# An antibody Fv against a TOBE domain-containing protein

The target was a TOBE domain-containing protein from a Betaproteobacteria bacterium.

Target sequence: MSNRIAVMNAGRIEQIGRPAEIYERPATRFVAEFIGRMNFFTRDEKIVAIRPERARLATERPEIGFAVRGAVRHVLYLGATLEYHLTLDSGERALVEAQNDGNAPPFAAGSIVWFTAPAESCFGM

Starting Fv: VH: QVQLQQSGPELVRPGVSVKISCKGSGYNFIVYAIHWVKQSHAESLEWIGVIRIFFLETNYNQKFKDKATMTVDISSSTAYLELARLTSEDSAIYYCARGYINQGIMDYWGQGTLVTVSS VL: DIVMTQTPKFLLVSAGDKVTITCKASQSILLSLTWYQQKPGQSPKLLIYYADTRATGVPDRFTGSGYGTDFTFTISTVQAEDLAVYFCQQYEDEPYTFGGGTKVEIK

Predicted structure:
């Protein structure tokens, strides 16, 4: 087992595993936010977690996968990436990370959109 | 059916503490949040704070930080609100309410617990 | 803290009347607003969230609208069982805050 790491919080081990395992399946909120940003939702009596870079915005509900309607609160320009901040129809907050190609973003503040993610990008906790 | 059952009314003297319980049933208790709300009179609702049970994360309204302590017993699906060093200003109805883990909408409310602090 | 100013404080209406309640936030809360109904002797009940979305089982006569700082709650044709205090609440920023309530009475 090469390259196993431990994520520590206040002298306690929060999670041990390969970097890819920890990134894709964080055991706690601390680990998820330590490695990178994460969207958390209550759905079907479970916590569903989706990374902002694995989520997408769409004008129409996709046929398959996670999908919730919402509104764009604002768009942040972070150099190579754009960060869409949403309030979903469920009342939950969400983030979507997209490539900044220098053009005007396809969605502006106030846009009604679908927050979407493929099923393989949704992690149950 | 989603239910939040609170403990009964409390009549207490100034200076003591009281601990209110809120038992959740009919849903998966740990993947939701429990909010606590104070109602001093018919038109005065104040948010005390929230406990996000899955993460064991508490966030308090700063006004109540030194007054209130929120805890949970997951094995019994019960949330608690402890109010310290009570005064007459603490007399109110206290509600627990359920919400999704990551937002502030309160979709189901307990029946309320009346706390009366007599001088 | 975001201050929620709710008007009017009191309404006396007849059955079948339209009721309109407004709620103004001291800063933008976008769409992060709920409306609750509290009937006498009862706990609050969620009616509307996300400014305009009715909770499950809430009759069509209850509607909400608004964006940013100005929000409106309407009962299109008030019924006797609608006698209650109505509250708005913002959930954009902690601490979450409530309006001062509107007591609706039916004459």
């Amino acid at each position: 087992m090469s390259n196993r790491i431990a994520v520590m919080n206040a002298g306690r081990i929060e999670q041990i595993g390969r970097p890819a395992e920890i990134y894709e399946r964080p055991a706690t909120r601390f680990v998820a936010e330590f490695i990178g940003r994460m969207n958390f939702f209550t759905r079907d009596e479970k916590i569903v977690a989706i990374r902002p870079e694995r989520a997408r915005l769409a004008t129409e509900r996709p046929e398959i996968g996670f999908a919730v309607r919402g509104a764009v609160r604002h768009v942040l320009y972070l150099g190579a990436t754009l960060e869409y901040h949403l309030t979903l129809d469920s009342g939950e907050r969400a983030l979507v990370e997209a490539q900044n190609d220098g053009n005007a973003p396809p969605f502006a503040a106030g846009s009604i959109v679908w927050f979407t993610a493929p099923a393989e990008s949704c992690f149950g906790m | 059916q989603v239910q939040l059952q609170q403990s009964g009314p409390e009549l207490v003297r100034p200076g003591v503490s009281v601990k209110i319980s809120c038992k959740g049933s009919g849903y998966n208790f740990i993947v939701y949040a429990i909010h606590w709300v104070k109602q001093s009179h018919a038109e005065s609702l104040e948010w005390i704070g929230v406990i996000r049970i899955f993460f064991l994360e508490t966030n308090y309204n700063q006004k109540f930080k030194d007054k209130a302590t929120m805890t949970v017993d997951i094995s019994s699906s019960t949330a608690y609100l402890e109010l310290a060093r009570l005064t007459s200003e603490d007399s109110a109805i206290y509600y627990c309410a359920r919400g999704y883990i990551n937002q502030g909408i309160m979709d189901y409310w307990g029946q309320g617990t009346l706390v009366t602090v007599s001088s | 803290d975001i201050v929620m100013t709710q008007t009017p404080k009191f309404l006396l209406v007849s059955a079948g009347d339209k009721v309109t309640i407004t709620c103004k936030a001291s800063q933008s809360i976008l769409l992060s607003l709920t409306w609750y109904q509290q009937k006498p002797g009862q706990s609050p009940k969620l009616l509307i969230y996300y400014a305009d979305t009715r909770a499950t089982g809430v009759p069509d006569r209850f509607t909400g609208s608004g964006y940013g700082t100005d929000f409106t709650f309407t009962i299109s044709t008030v019924q006797a069982e609608d006698l209650a205090v109505y509250f708005c609440q913002q959930y954009e920023d902690e601490p979450y805050t409530f309006g001062g309530g509107t007591k609706v009475e039916i004459k």

Binder residues are marked HC (heavy chain) or LC (light chain) and numbered sequentially along each chain; unmarked residues belong to the target. All structures and effects on binding were computed predictions, not measurements.

The starting design, the first baseline, laid its HC loops across the strand residues F40, T42 and I47 and the loop residue E45, with HC E57 forming a salt bridge to R29. Its LC met R73, R93 and the stretch from T87 to G91.

1. The first variant combined HC Y32E, HC F55L, HC N102T and LC Y91F, and was expected to hurt binding severely. It could not be placed reliably on the target. HC Y32 had hydrogen-bonded to E45, where a glutamate might be repelled, and HC F55 had rested against R29 and F40, but no single substitution could be blamed.

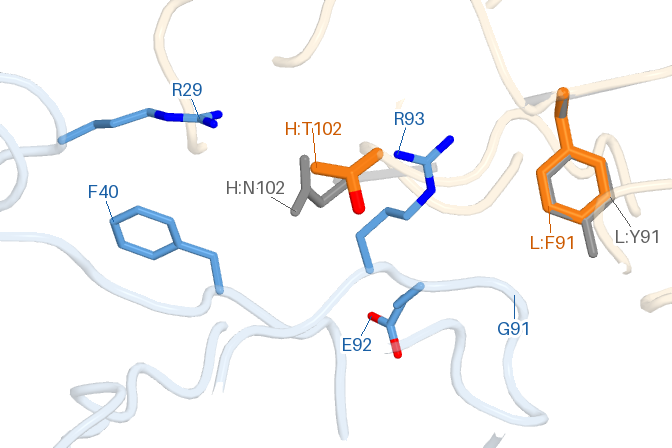
HC N102T and LC Y91F overlaid on the baseline pose near F40, G91 and E92, with old side chains gray, new ones orange and target residues blue. In every panel, a dashed line is a polar contact in that particular model; a bond that most other predictions lack is treated as absent in the text.

2. LC Y50Q was expected to hurt. The tyrosine had hydrogen-bonded to the backbone of A71 and T87 while lying against L88 and D89. Glutamine bonded to the L88 backbone instead and packed only against D89, suggesting that a flexible amide replaced the broad ring poorly.

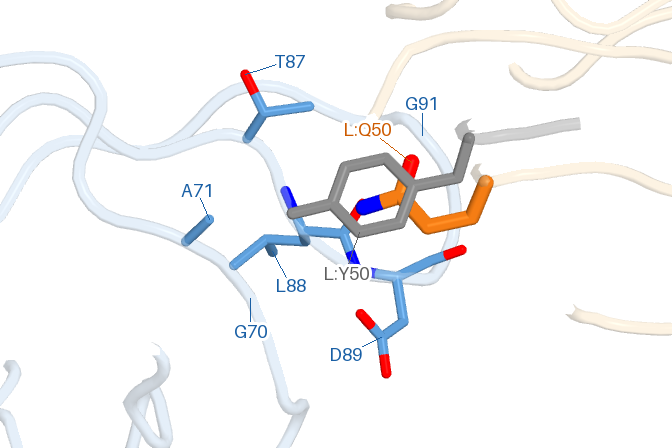
LC Y50Q beside A71, T87, L88 and D89.

3. With HC F55Y, the expected harm was large, and no dependable pose emerged. The phenylalanine had lain against R29 and F40. Tyrosine adds only a hydroxyl, which perhaps lacked room or a polar partner there.

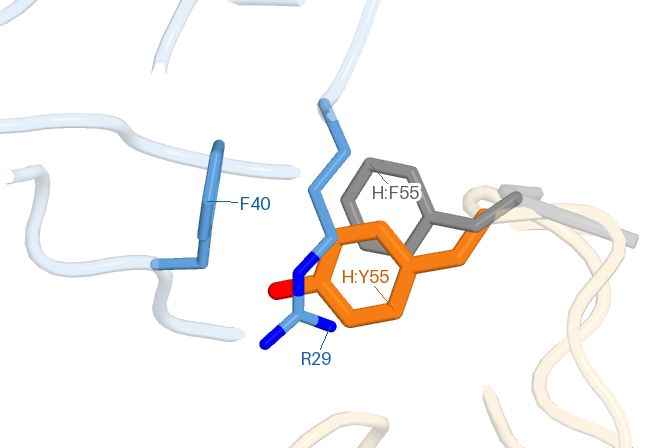
HC F55Y overlaid on the baseline pose beside R29 and F40.

4. HC F54W was also expected to hurt. Both rings contacted the nonpolar I47 and M125, so the contacts did not explain the loss. The larger indole may simply have fitted less well.

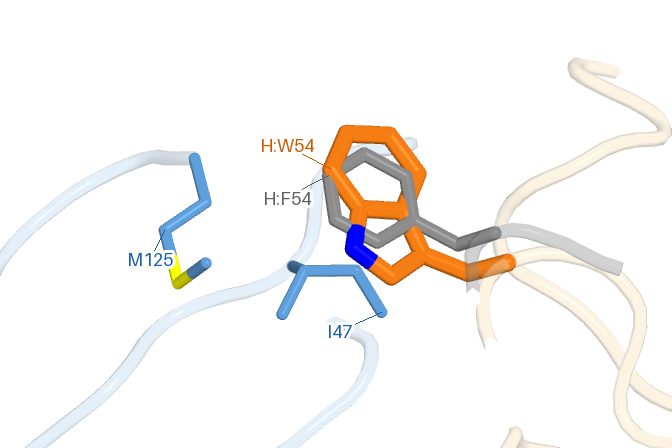
HC F54W beside I47 and M125.

5. HC V31D was expected to hurt greatly, leaving the binding mode uncertain. Valine had nestled against E45, K46 and I47, its backbone hydrogen-bonded to T42. A carboxylate there would probably be partly buried and uncomfortably close to E45.

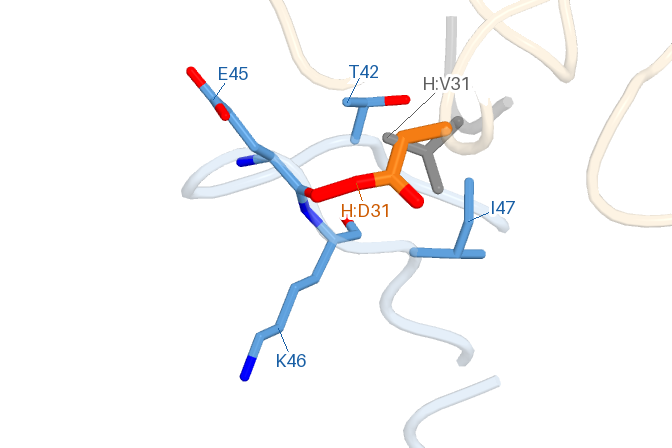
HC V31D among T42, E45, K46 and I47.

6. For LC L30R, the prediction was severe harm, with no credible placement of the Fv. Leucine had leaned on R73, and arginine plausibly turned that packing contact into repulsion between positive charges.

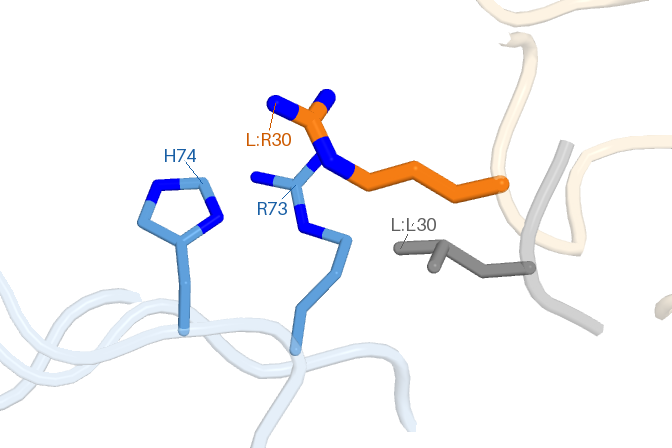
LC L30R near R73 and H74.

7. Together, HC Y27H, HC V31F, HC E57W and LC D93S were expected to hurt badly. The pose was again unresolved. Phenylalanine may have crowded the site of HC V31, and tryptophan could not preserve the salt bridge to R29. HC Y27 and LC D93 had only grazed the target. The individual effects remained unknown.

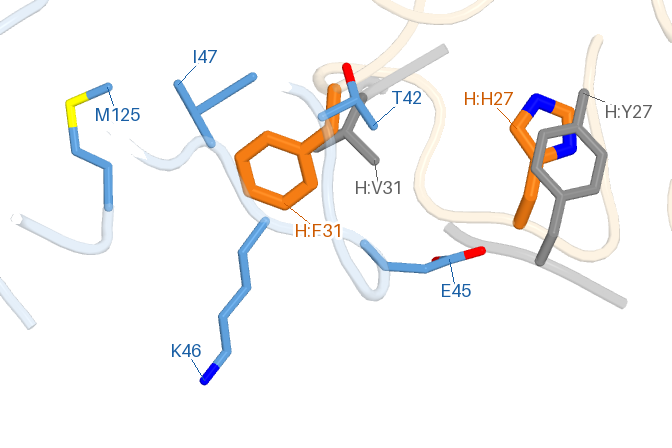
HC V31F and HC Y27H near T42, E45, K46 and I47.

8. LC S32Y was expected to hurt heavily and yielded no trustworthy complex. Serine had made only marginal contact with T87, but a lightly engaged residue need not have space around it. The ring was probably too large.

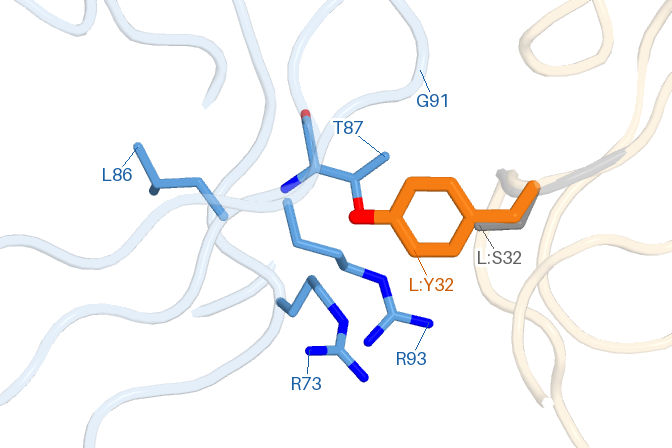
LC S32Y overlaid on the baseline pose near R73, T87 and R93.

9. HC I101F was expected to help, and the variant became the baseline. Phenylalanine kept the backbone hydrogen bond to T42 and the packing against I47 while also reaching F40. That added aromatic contact offered a likely explanation.

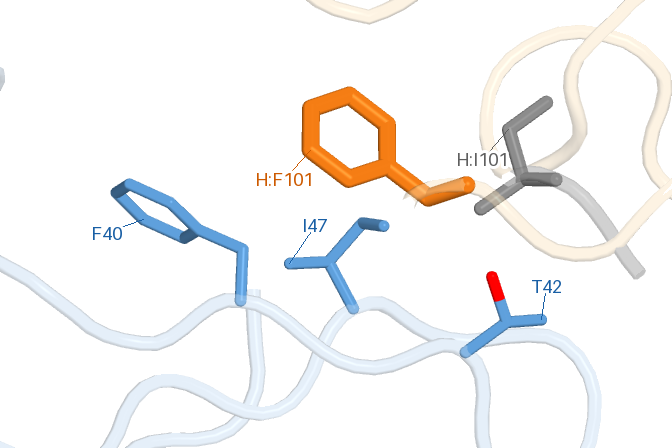
HC I101F beside F40, T42 and I47.

10. HC Q103S, too, was expected to help and was carried forward. Serine retained glutamine's contacts with G91 and E92 and added a hydrogen bond to the S90 backbone, while LC Y91 gained contact with T87. The shorter side chain may have let this target loop settle closer.

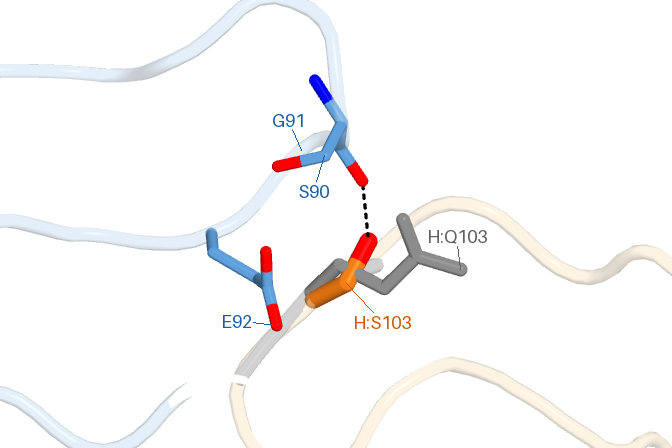
HC Q103S beside S90, G91 and E92.

11. The combination of HC L56Y, HC F101V, LC Y50F and LC E92L was expected to help, giving a new baseline. LC L92 gave up glutamate's salt bridge to R73 and hydrogen bond to T87, but packed against both and kept its backbone bond to R93. LC F50 preserved the ring's contacts with G70, L88 and D89, though not R69. HC V101 retained T42 and I47 but lost F40, whose backbone now bonded to HC N102. HC Y56 lost leucine's contact with A20 and found no stable replacement. The credit could not be divided among the substitutions.

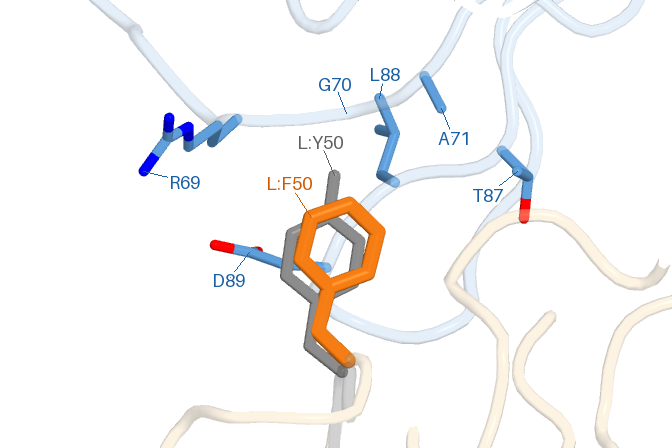
LC Y50F near R69, G70, L88 and D89.

12. HC Y100F was expected to make little difference, so tyrosine stayed. Either ring lay against T42, S90 and E92, implying that the hydroxyl contributed little.

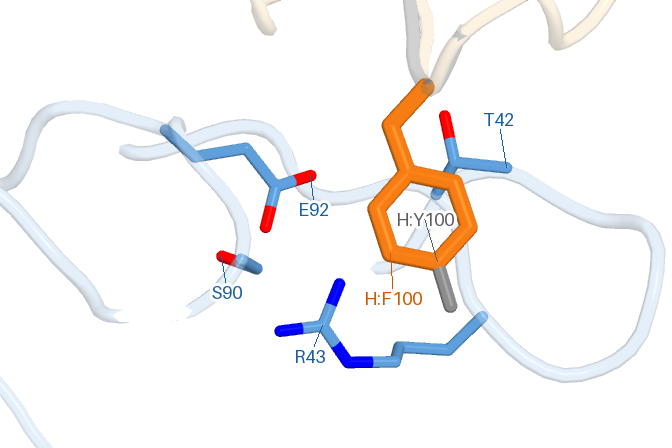
HC Y100F beside T42, S90 and E92.

13. HC Y100S was expected to hurt. Serine only brushed T42 and E92 and lost S90, and a new hydrogen bond from LC Y91 to the D89 backbone evidently did not compensate. Taken with the preceding variant, this suggested that the ring's bulk was what mattered.

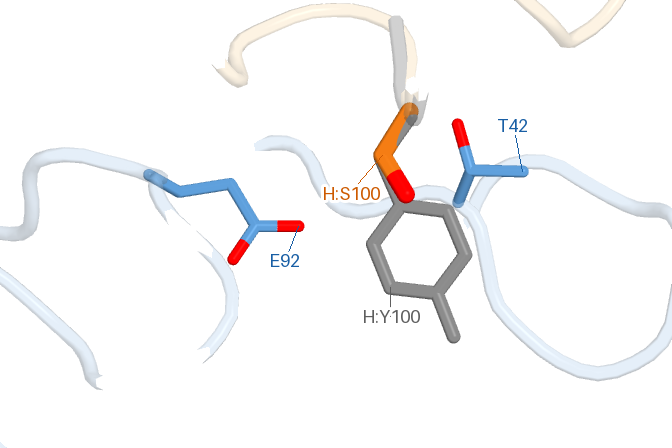
HC Y100S near T42 and E92, with the baseline binder overlaid on the variant's pose.

14. A variant carrying HC F54S, LC S32I, LC F50Y and LC D93N was expected to hurt substantially. HC S54 lost M125 and scarcely reached I47. LC I32 exchanged a hydrogen bond to T87 for packing, and LC N93 reduced a salt bridge with R93 to a hydrogen bond. LC Y50 gained R69 and bonds to the G70 and A71 backbone, but lost L88. The diminished packing and charge pairing may have outweighed the gains, although no substitution was isolated.

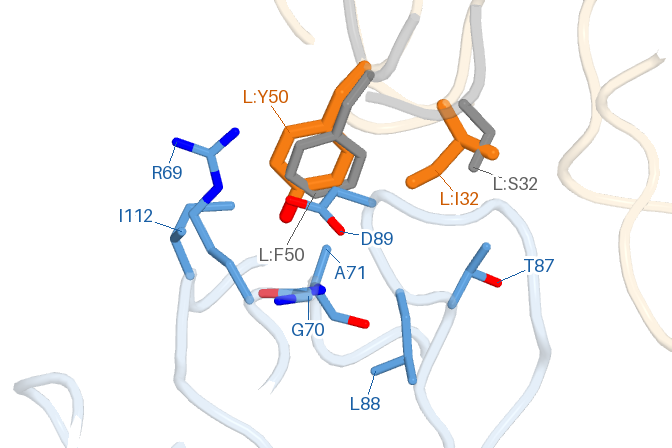
LC F50Y and LC S32I near G70, A71, T87 and L88.

The best design was therefore variant 11, which differed from the start by HC L56Y, HC I101V, HC Q103S, LC Y50F and LC E92L. Its interface was modelled with confidence, and it was predicted to bind far better than the starting Fv.

Final Fv: VH: QVQLQQSGPELVRPGVSVKISCKGSGYNFIVYAIHWVKQSHAESLEWIGVIRIFFYETNYNQKFKDKATMTVDISSSTAYLELARLTSEDSAIYYCARGYVNSGIMDYWGQGTLVTVSS VL: DIVMTQTPKFLLVSAGDKVTITCKASQSILLSLTWYQQKPGQSPKLLIYFADTRATGVPDRFTGSGYGTDFTFTISTVQAEDLAVYFCQQYLDEPYTFGGGTKVEIK

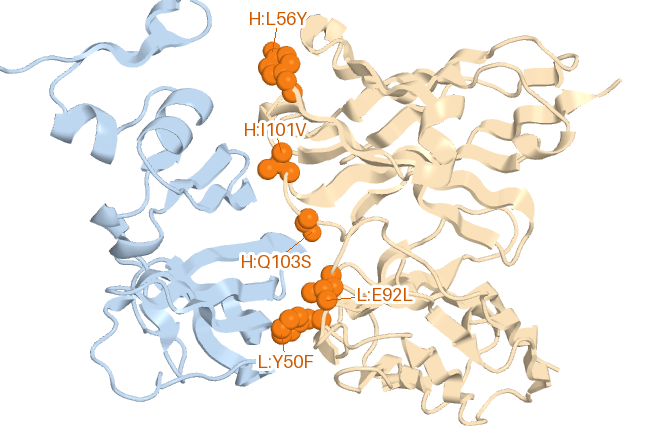
The final complex, with the target pale blue, the binder pale orange and side chains that differ from the start as orange spheres.

The predictions favored hydrophobic side chains of well-matched size, supported by hydrogen bonds involving the backbone. On the face bearing F40, T42 and I47, that meant phenylalanine at HC 54 and HC 55, valine at HC 31 and a ring at HC 100. HC 101 suited a nonpolar residue with its backbone bonded to T42: phenylalanine improved on isoleucine, and valine served in the best combination. HC N28 and HC Y32 held E45, though neither was tested alone.

Around T87 to R93, the preference was for serine at HC 103 and LC 32 and an aromatic ring at LC 50. Leucine at LC 30 lay against R73, as did LC L92 in the best design, where LC D93 paired with R93. The predictions argued against like charges beside E45 or R73, a hydroxyl on HC F55, much greater bulk at HC 54 or LC 32, and loss of the ring at HC 100 or LC 50.